# A nanobody against an ArnR1-like winged helix-turn-helix protein

The surface covered by this nanobody ran across two target helices, one with charged side chains and one with an exposed tryptophan, and out to both ends of the chain. The target was an ArnR1-like winged helix-turn-helix domain-containing protein from Candidatus Marsarchaeota group 2, possibly a single domain of it.

Target sequence: MSVKKKRTKLDLYATILEVVRRFDGGARVTKISYGVGMPVDRLRVFLKELEQFGFLVRTTGESRETLYRVTSRGQRYLKTYWQLVGLLEPIDIHD

Starting nanobody: QVQLVESGGGLVQAEGSLRLSCLVSGDSIYYGYMGWYRQAPGKQREFVARIDSFGSINYADSVRGRFTISKDNSKKTLYLQMGSLQPEDTAVYYCRLLGPDSYWGQGTQVTVSS

Residues are numbered sequentially along each chain, without an antibody numbering scheme. All structures and shifts in binding were computed, and none was checked by experiment. Each mutant was made from the baseline, the best design up to that point, and compared with it. Changes always refer to the nanobody.

## The face around target W82

Y33→R/S53→N/G99→V was predicted to weaken binding, and the mutant had no reliable pose. In CDR1, Y33 had rested on target W82, V85 and G86 and hydrogen-bonded to E89. In CDR2, S53 had hydrogen-bonded to target E18, R21 and W82, while G99 in CDR3 only grazed the surface. A charge against a nonpolar patch or extra bulk at the two small positions may have been responsible.

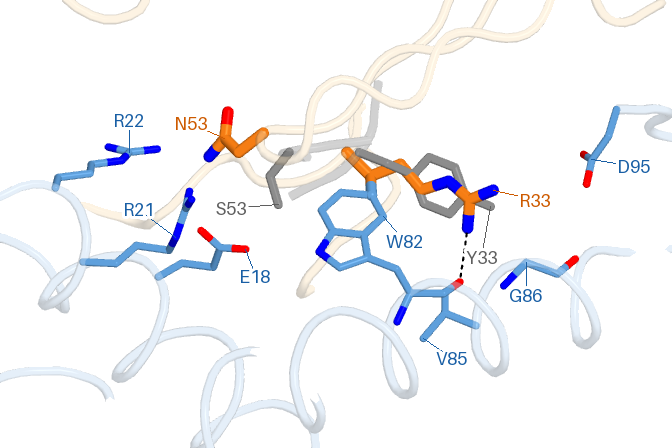
Y33→R and S53→N near target E18, R21, W82 and V85, with old side chains gray, new ones orange and target residues blue. Dashes in these pictures mark polar contacts in a single prediction; the text goes by what most predictions agree on, which may be fewer bonds.

With Y33→L/P100→Q, the modelled interface improved greatly. Leucine gave up the hydrogen bond to target E89 but stayed on W82 and V85, nonpolar partners suited to an aliphatic side chain. In CDR3, Q100 lost proline's contact with target R7, kept T15 and added a hydrogen bond to the V36 backbone. Nanobody I29 also gained target V19, and Y30 gained T15. Neither change could be credited alone, and both entered the baseline.

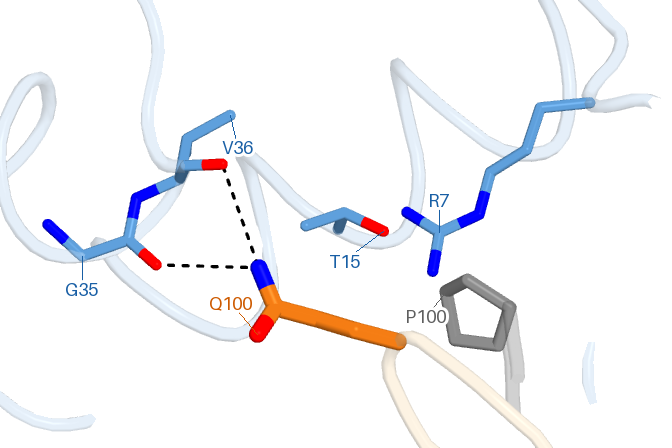
P100→Q near target R7, T15 and V36, with the earlier binder laid onto the new pose.

Y30→F/L33→F/D101→T scored below this baseline. In CDR1, Y30 had hydrogen-bonded to target T15 and packed against T15, E18, V19 and W82. Phenylalanine, which lacks the hydroxyl, kept only E18. The pose shifted, and neither F33 nor T101 held a stable contact, whereas D101 had touched target K4.

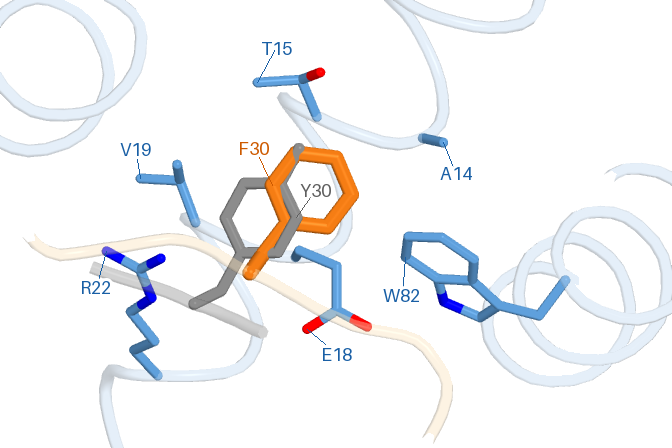
Y30→F beside target T15, E18, V19 and W82.

## CDR1 along the target helices

Y30→N/G32→I was expected to reduce affinity sharply, and no dependable pose emerged. The mutant removed the ring lying between target T15 and W82 and put a branched side chain where glycine had just brushed W82. Crowding at position 32 was a plausible cause, though it was not tested alone.

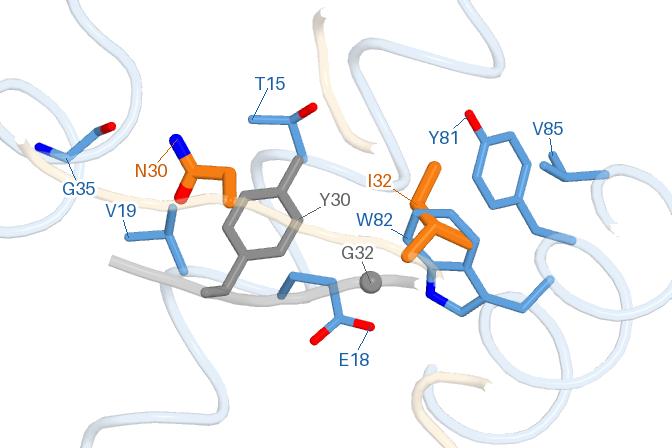
Y30→N/G32→I laid onto the baseline pose, near target T15, E18 and W82.

Y30→M/G32→T was predicted to bind more weakly. Methionine kept none of the tyrosine's contacts, and T32 still only skimmed target W82. Nanobody I29 lost its hold on target V19, R22 and G35. Although Y31 picked up target R22 and Q100 bonded to R7, these gains apparently did not compensate.

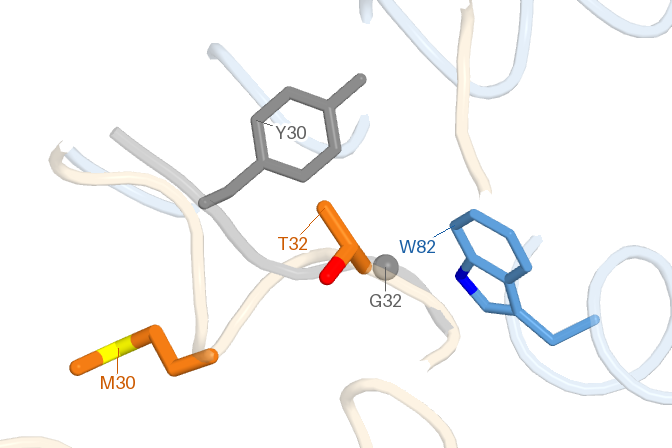
Y30→M/G32→T with target W82, the earlier binder laid onto the new pose.

## Target E89 and the CDR3 loop

L98→T/D101→G was predicted to strengthen binding. L98 had made only glancing contact with target W82, V85 and E89, whereas threonine hydrogen-bonded to E89. A short hydroxyl side chain suits a carboxylate, which may explain the gain, although the two changes were not separated. G101 dropped the contact with target K4, and the backbone bonds from Q100 to target V36 and from S102 to target V3 also disappeared. Both changes were carried forward.

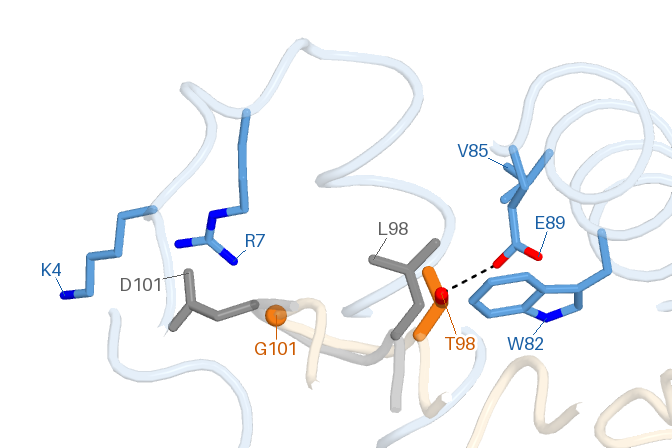
L98→T/D101→G with target K4, W82, V85 and E89.

## CDR2 and CDR1 around target E18, R21 and R22

The modelled interface deteriorated severely with R50→M/S53→L, leaving no trustworthy pose. In CDR2, R50 had packed on target G86 and hydrogen-bonded to its backbone, and S53 had bonded to target E18 and R21. Both replacements were nonpolar, so neither side chain could supply such bonds.

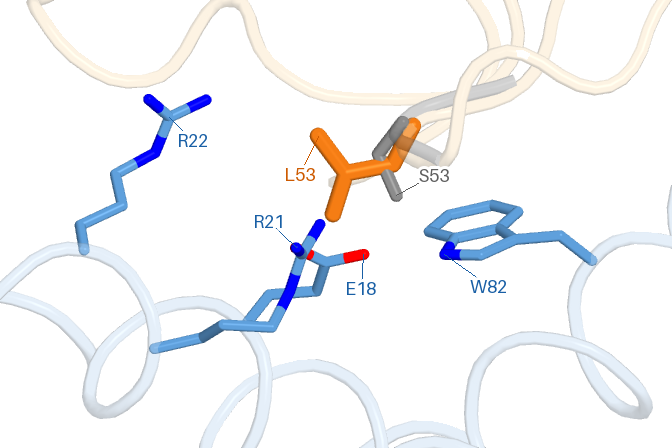
S53→L laid onto the baseline pose, near target E18, R21 and W82.

I29→M/G32→S scored below the baseline. I29 had packed on target G35 and made a backbone hydrogen bond to R22, but methionine held neither, and S32 added nothing against target W82. Nanobody Y30 lost target T15 and E18 while Y31 gained E18 and R22, suggesting that CDR1 had settled differently.

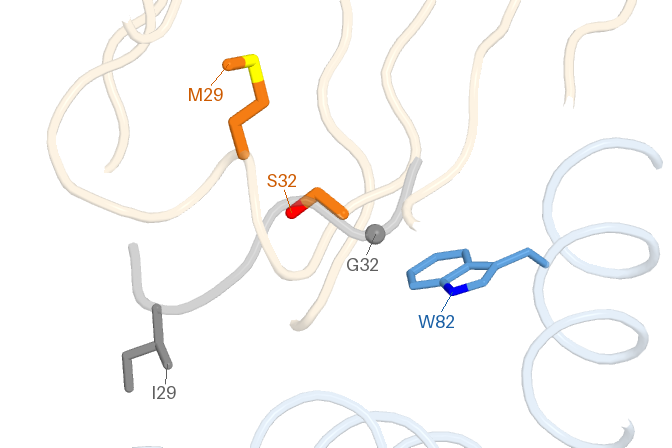
I29→M/G32→S with target W82, the earlier binder laid onto the new pose.

I29→R/Y30→F was expected to reduce affinity. Both positions lost all lasting contact with the target, and nanobody S53 lost a hydrogen bond to target R21. Nanobody Y31 gained target E18, seemingly a poor exchange for the contacts of its two neighbours.

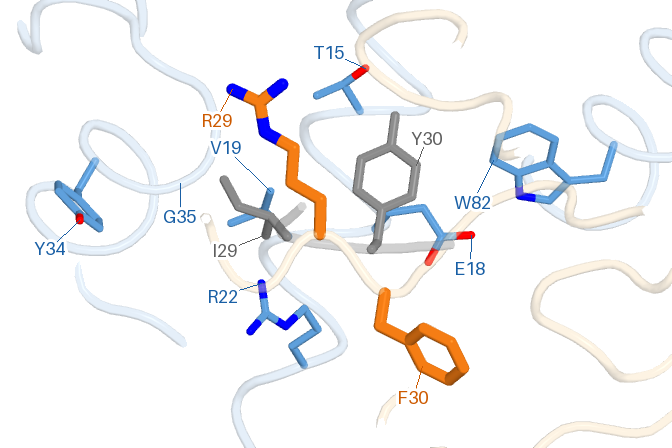
I29→R/Y30→F near target T15, E18, R22 and G35.

## The target's C-terminal helix and tail

L33→Y/T98→K was predicted to weaken binding. The restored tyrosine kept leucine's packing and hydrogen-bonded to target E89, while lysine traded threonine's bond to E89 for a salt bridge with target D92. The pose shifted: the framework gained contacts with the tail, but nanobody Y30 and D52 came off target W82, and Y30 lost its bond to T15. The new polar contacts may have come at the expense of the fit on the helices.

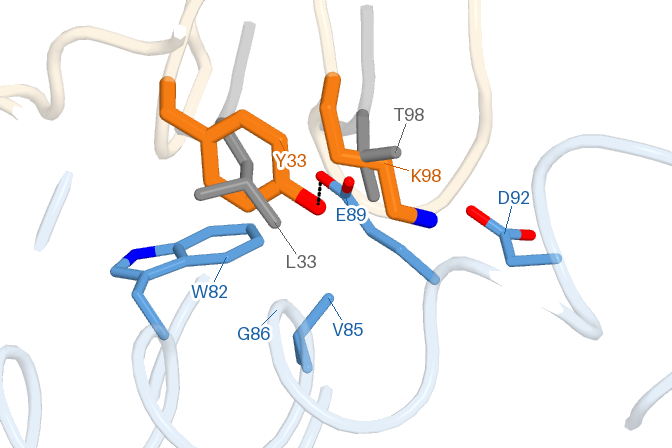
L33→Y/T98→K with target W82, V85, E89 and D92.

I29→V/F54→W was predicted to bind more weakly. The shorter valine only grazed target R22 and G35, without isoleucine's backbone bond. In CDR2, tryptophan covered the same target residues as phenylalanine (R21, Q75, L78 and K79), so the larger ring found no new partner. Framework Y37 moved its hydrogen bond from target E89 to the P90 backbone, and nanobody S56 lost its bond to target Q83.

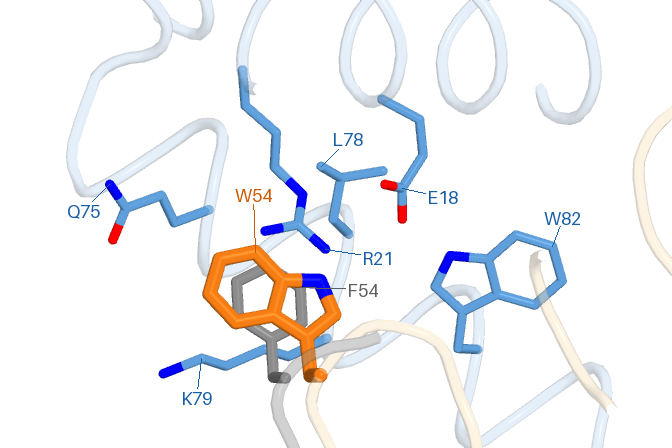
F54→W against target R21, Q75, L78 and K79.

With Y31→T/S56→Y, the modelled interface deteriorated. Position 31 touched the target only lightly before and after, while Y56 exchanged serine's hydrogen bond to target Q83 for packing on K79. Several framework residues gained target I93, but nanobody Y30 lost its bond to T15 and its packing on E18 and W82. Again, extra tail contacts did not appear to offset losses on the helices.

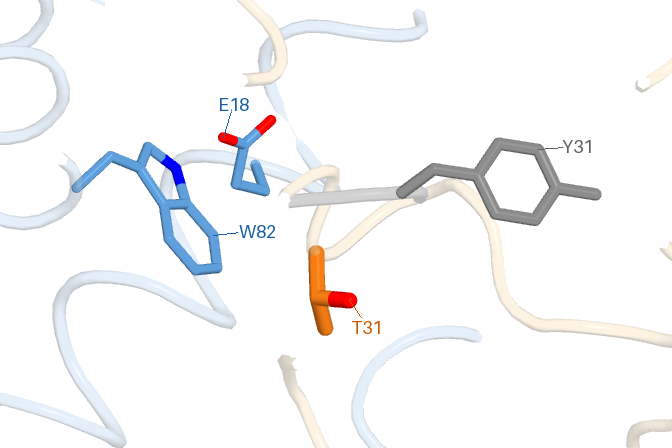
Y31→T near target E18 and W82, with the earlier binder laid onto the new pose.

## CDR2 and CDR3 on either side of target W82

S53→L/S102→N scored far below the baseline and could not be placed reliably on the target. S102 in CDR3 had scarcely touched target S2, whereas S53 had bonded to E18 and R21. Both mutants with leucine at 53 lost their pose, suggesting that a bulky nonpolar group did not fit between these charged residues.

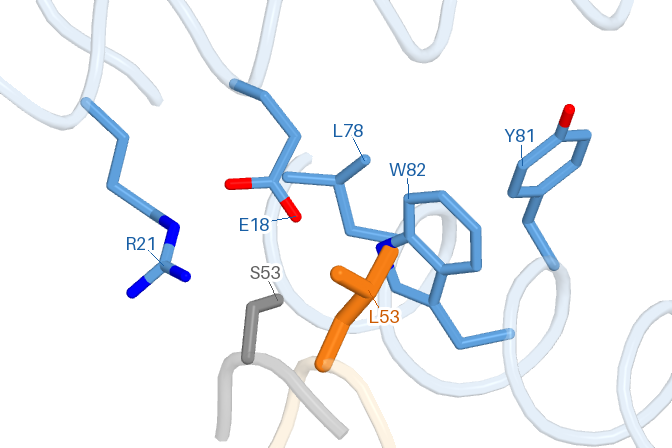
S53→L laid onto the baseline pose, with target E18, R21, L78 and W82.

I29→N/F54→A/R96→Y was predicted to weaken binding drastically, again without a credible pose. It removed the isoleucine on target G35, the ring over target R21, L78 and K79, and the salt bridge from CDR3 to target E89. Any of these losses could have mattered.

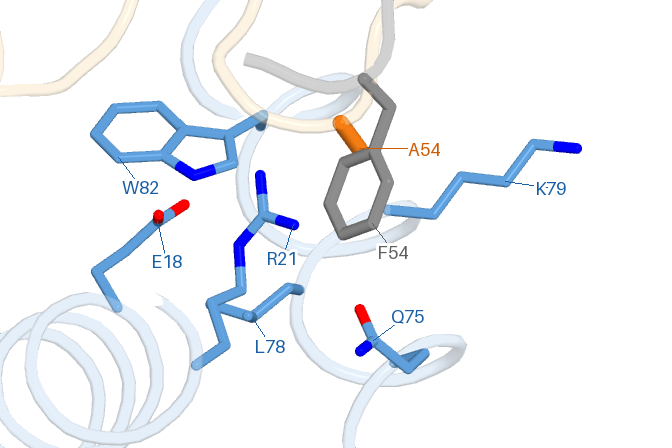
F54→A near target R21, Q75, L78 and K79.

G99→T/Q100→F was expected to reduce affinity greatly. T99, like glycine, only brushed target W82, and F100 added packing on target R7 to the existing T15 contact. However, the pose shifted, and nanobody Y30 lost target T15 and E18. The added bulk in CDR3 may have displaced CDR1 from their shared site.

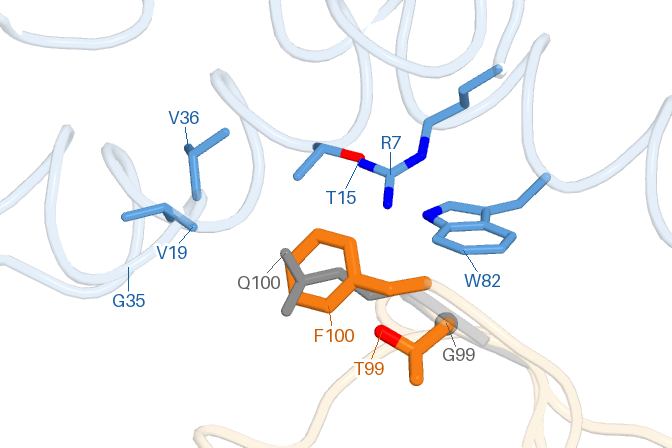
G99→T/Q100→F with target R7, T15 and W82.

## The N-terminal strand and the helical face

Y30→M/Y103→S was predicted to bind more weakly. Methionine again failed to replace the tyrosine on target T15, E18, R22 and W82, and serine gave up the packing of Y103 on target S2. Nanobody T98 gained packing on target E89, but S56 lost its bond to Q83.

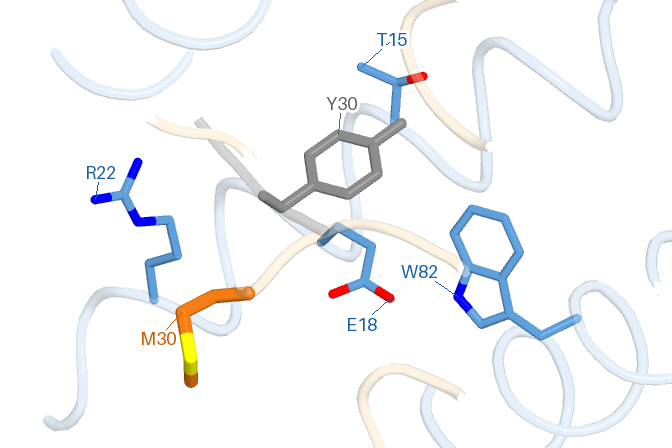
Y30→M beside target T15, E18, R22 and W82.

S53→T/G55→D/S102→I was expected to enhance affinity. Threonine kept serine's bonds to target E18 and R21, added one to W82 and packed on E18 and W82, consistent with a site that had room for one more methyl group beside the hydroxyl. Position 55 made no stable contact before or after. I102 paired with target V3 backbone to backbone, and nanobody I29 regained target V19. The contributions were not separated, and all three changes joined the baseline.

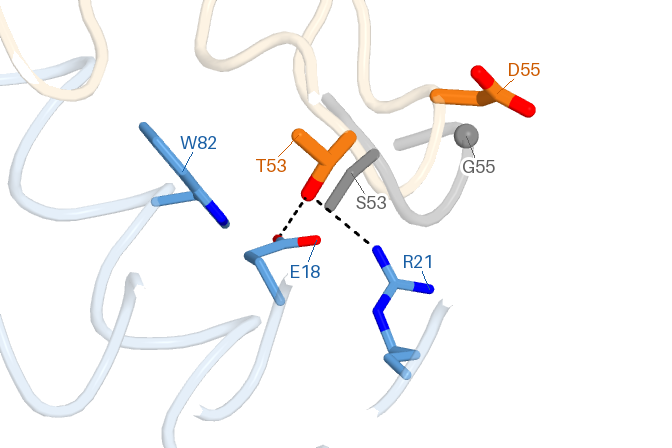
S53→T/G55→D with target E18, R21 and W82.

I29→R/F54→N/I102→V scored below the new baseline. R29 kept the backbone bond to target R22 and the G35 contact, exchanging V19 for Y34. N54 replaced the ring's packing on target R21, L78, K79 and W82 with hydrogen bonds to R21 and the L78 backbone. V102 kept its pairing with target V3, while nanobody Y31 took over target T15 from Y30. The new polar bonds probably did not repay the lost nonpolar packing.

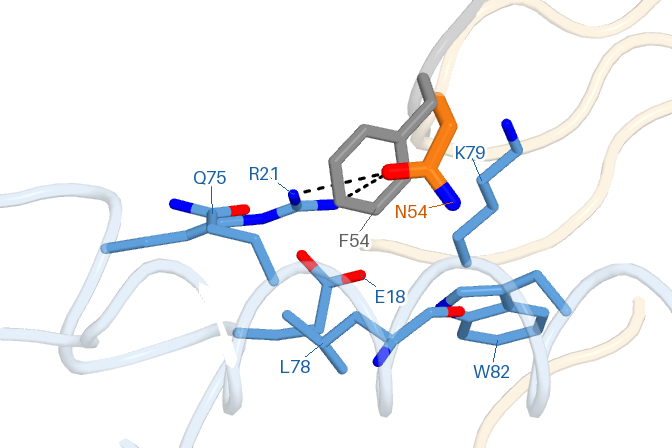
F54→N near target R21, L78, K79 and W82.

D27→S/Y30→N was predicted to leave binding essentially unchanged, and the baseline was kept. Position 27 stayed clear of the target. N30 lost the tyrosine's contacts with target T15, E18 and W82, making only a backbone hydrogen bond to R22. The contacts did not explain why this cost so little, but the result cast more suspicion on G32→I in the earlier N30 mutant.

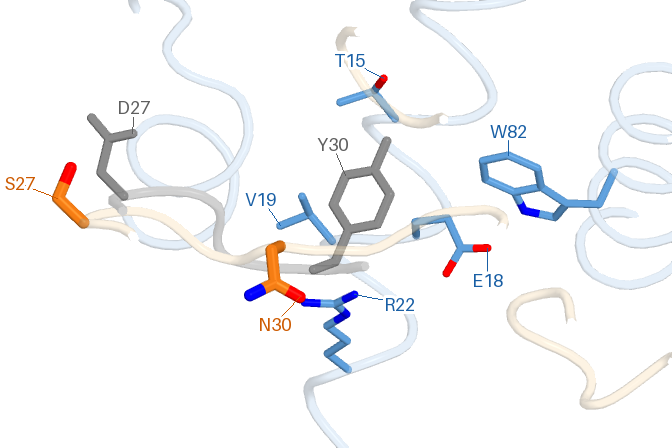
D27→S/Y30→N with target T15, E18, R22 and W82.

## What the target surface favored

The best design carried Y33→L/S53→T/G55→D/L98→T/P100→Q/D101→G/S102→I. It had a confidently modelled interface and was predicted to bind far more tightly than the starting nanobody.

Final nanobody: QVQLVESGGGLVQAEGSLRLSCLVSGDSIYYGLMGWYRQAPGKQREFVARIDTFDSINYADSVRGRFTISKDNSKKTLYLQMGSLQPEDTAVYYCRLTGQGIYWGQGTQVTVSS

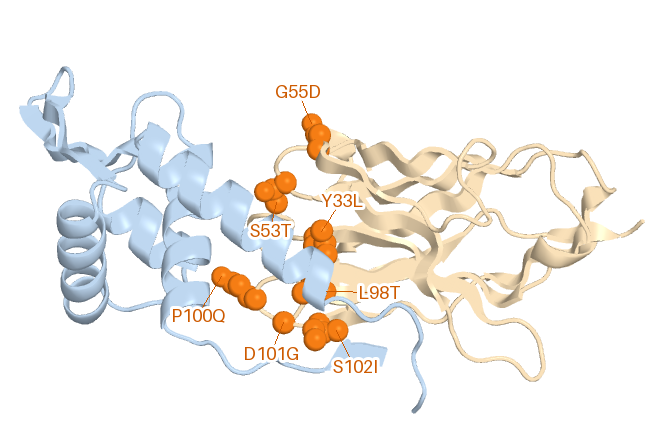
The final complex, with the target pale blue, the binder pale orange and side chains that differ from the start as orange spheres.

Every mutant combined changes, so single-position preferences remained inferences. Around target W82, the predictions favored leucine at nanobody position 33, a small hydroxyl side chain at 53 to bond with target E18 and R21, and phenylalanine at 54 over target L78 and K79. In CDR1, they favored isoleucine at 29 against target V19 and G35. Tyrosine at 30 fitted target T15 and E18, although asparagine was tolerated in one mutant.

At the edges, the favored arrangement had nanobody R96 and T98 holding target E89, R50 bonding to the target G86 backbone, and Q100 resting on target T15. Backbone hydrogen bonds secured both ends of the target, with nanobody I102 pairing with V3, and framework R45 and F47 with I93 and I91.

The predictions argued against replacing the nanobody's glycines at 32 and 99, placing leucine or asparagine at 53, removing the ring at 54, and gaining peripheral contacts at the cost of the fit against the two target helices.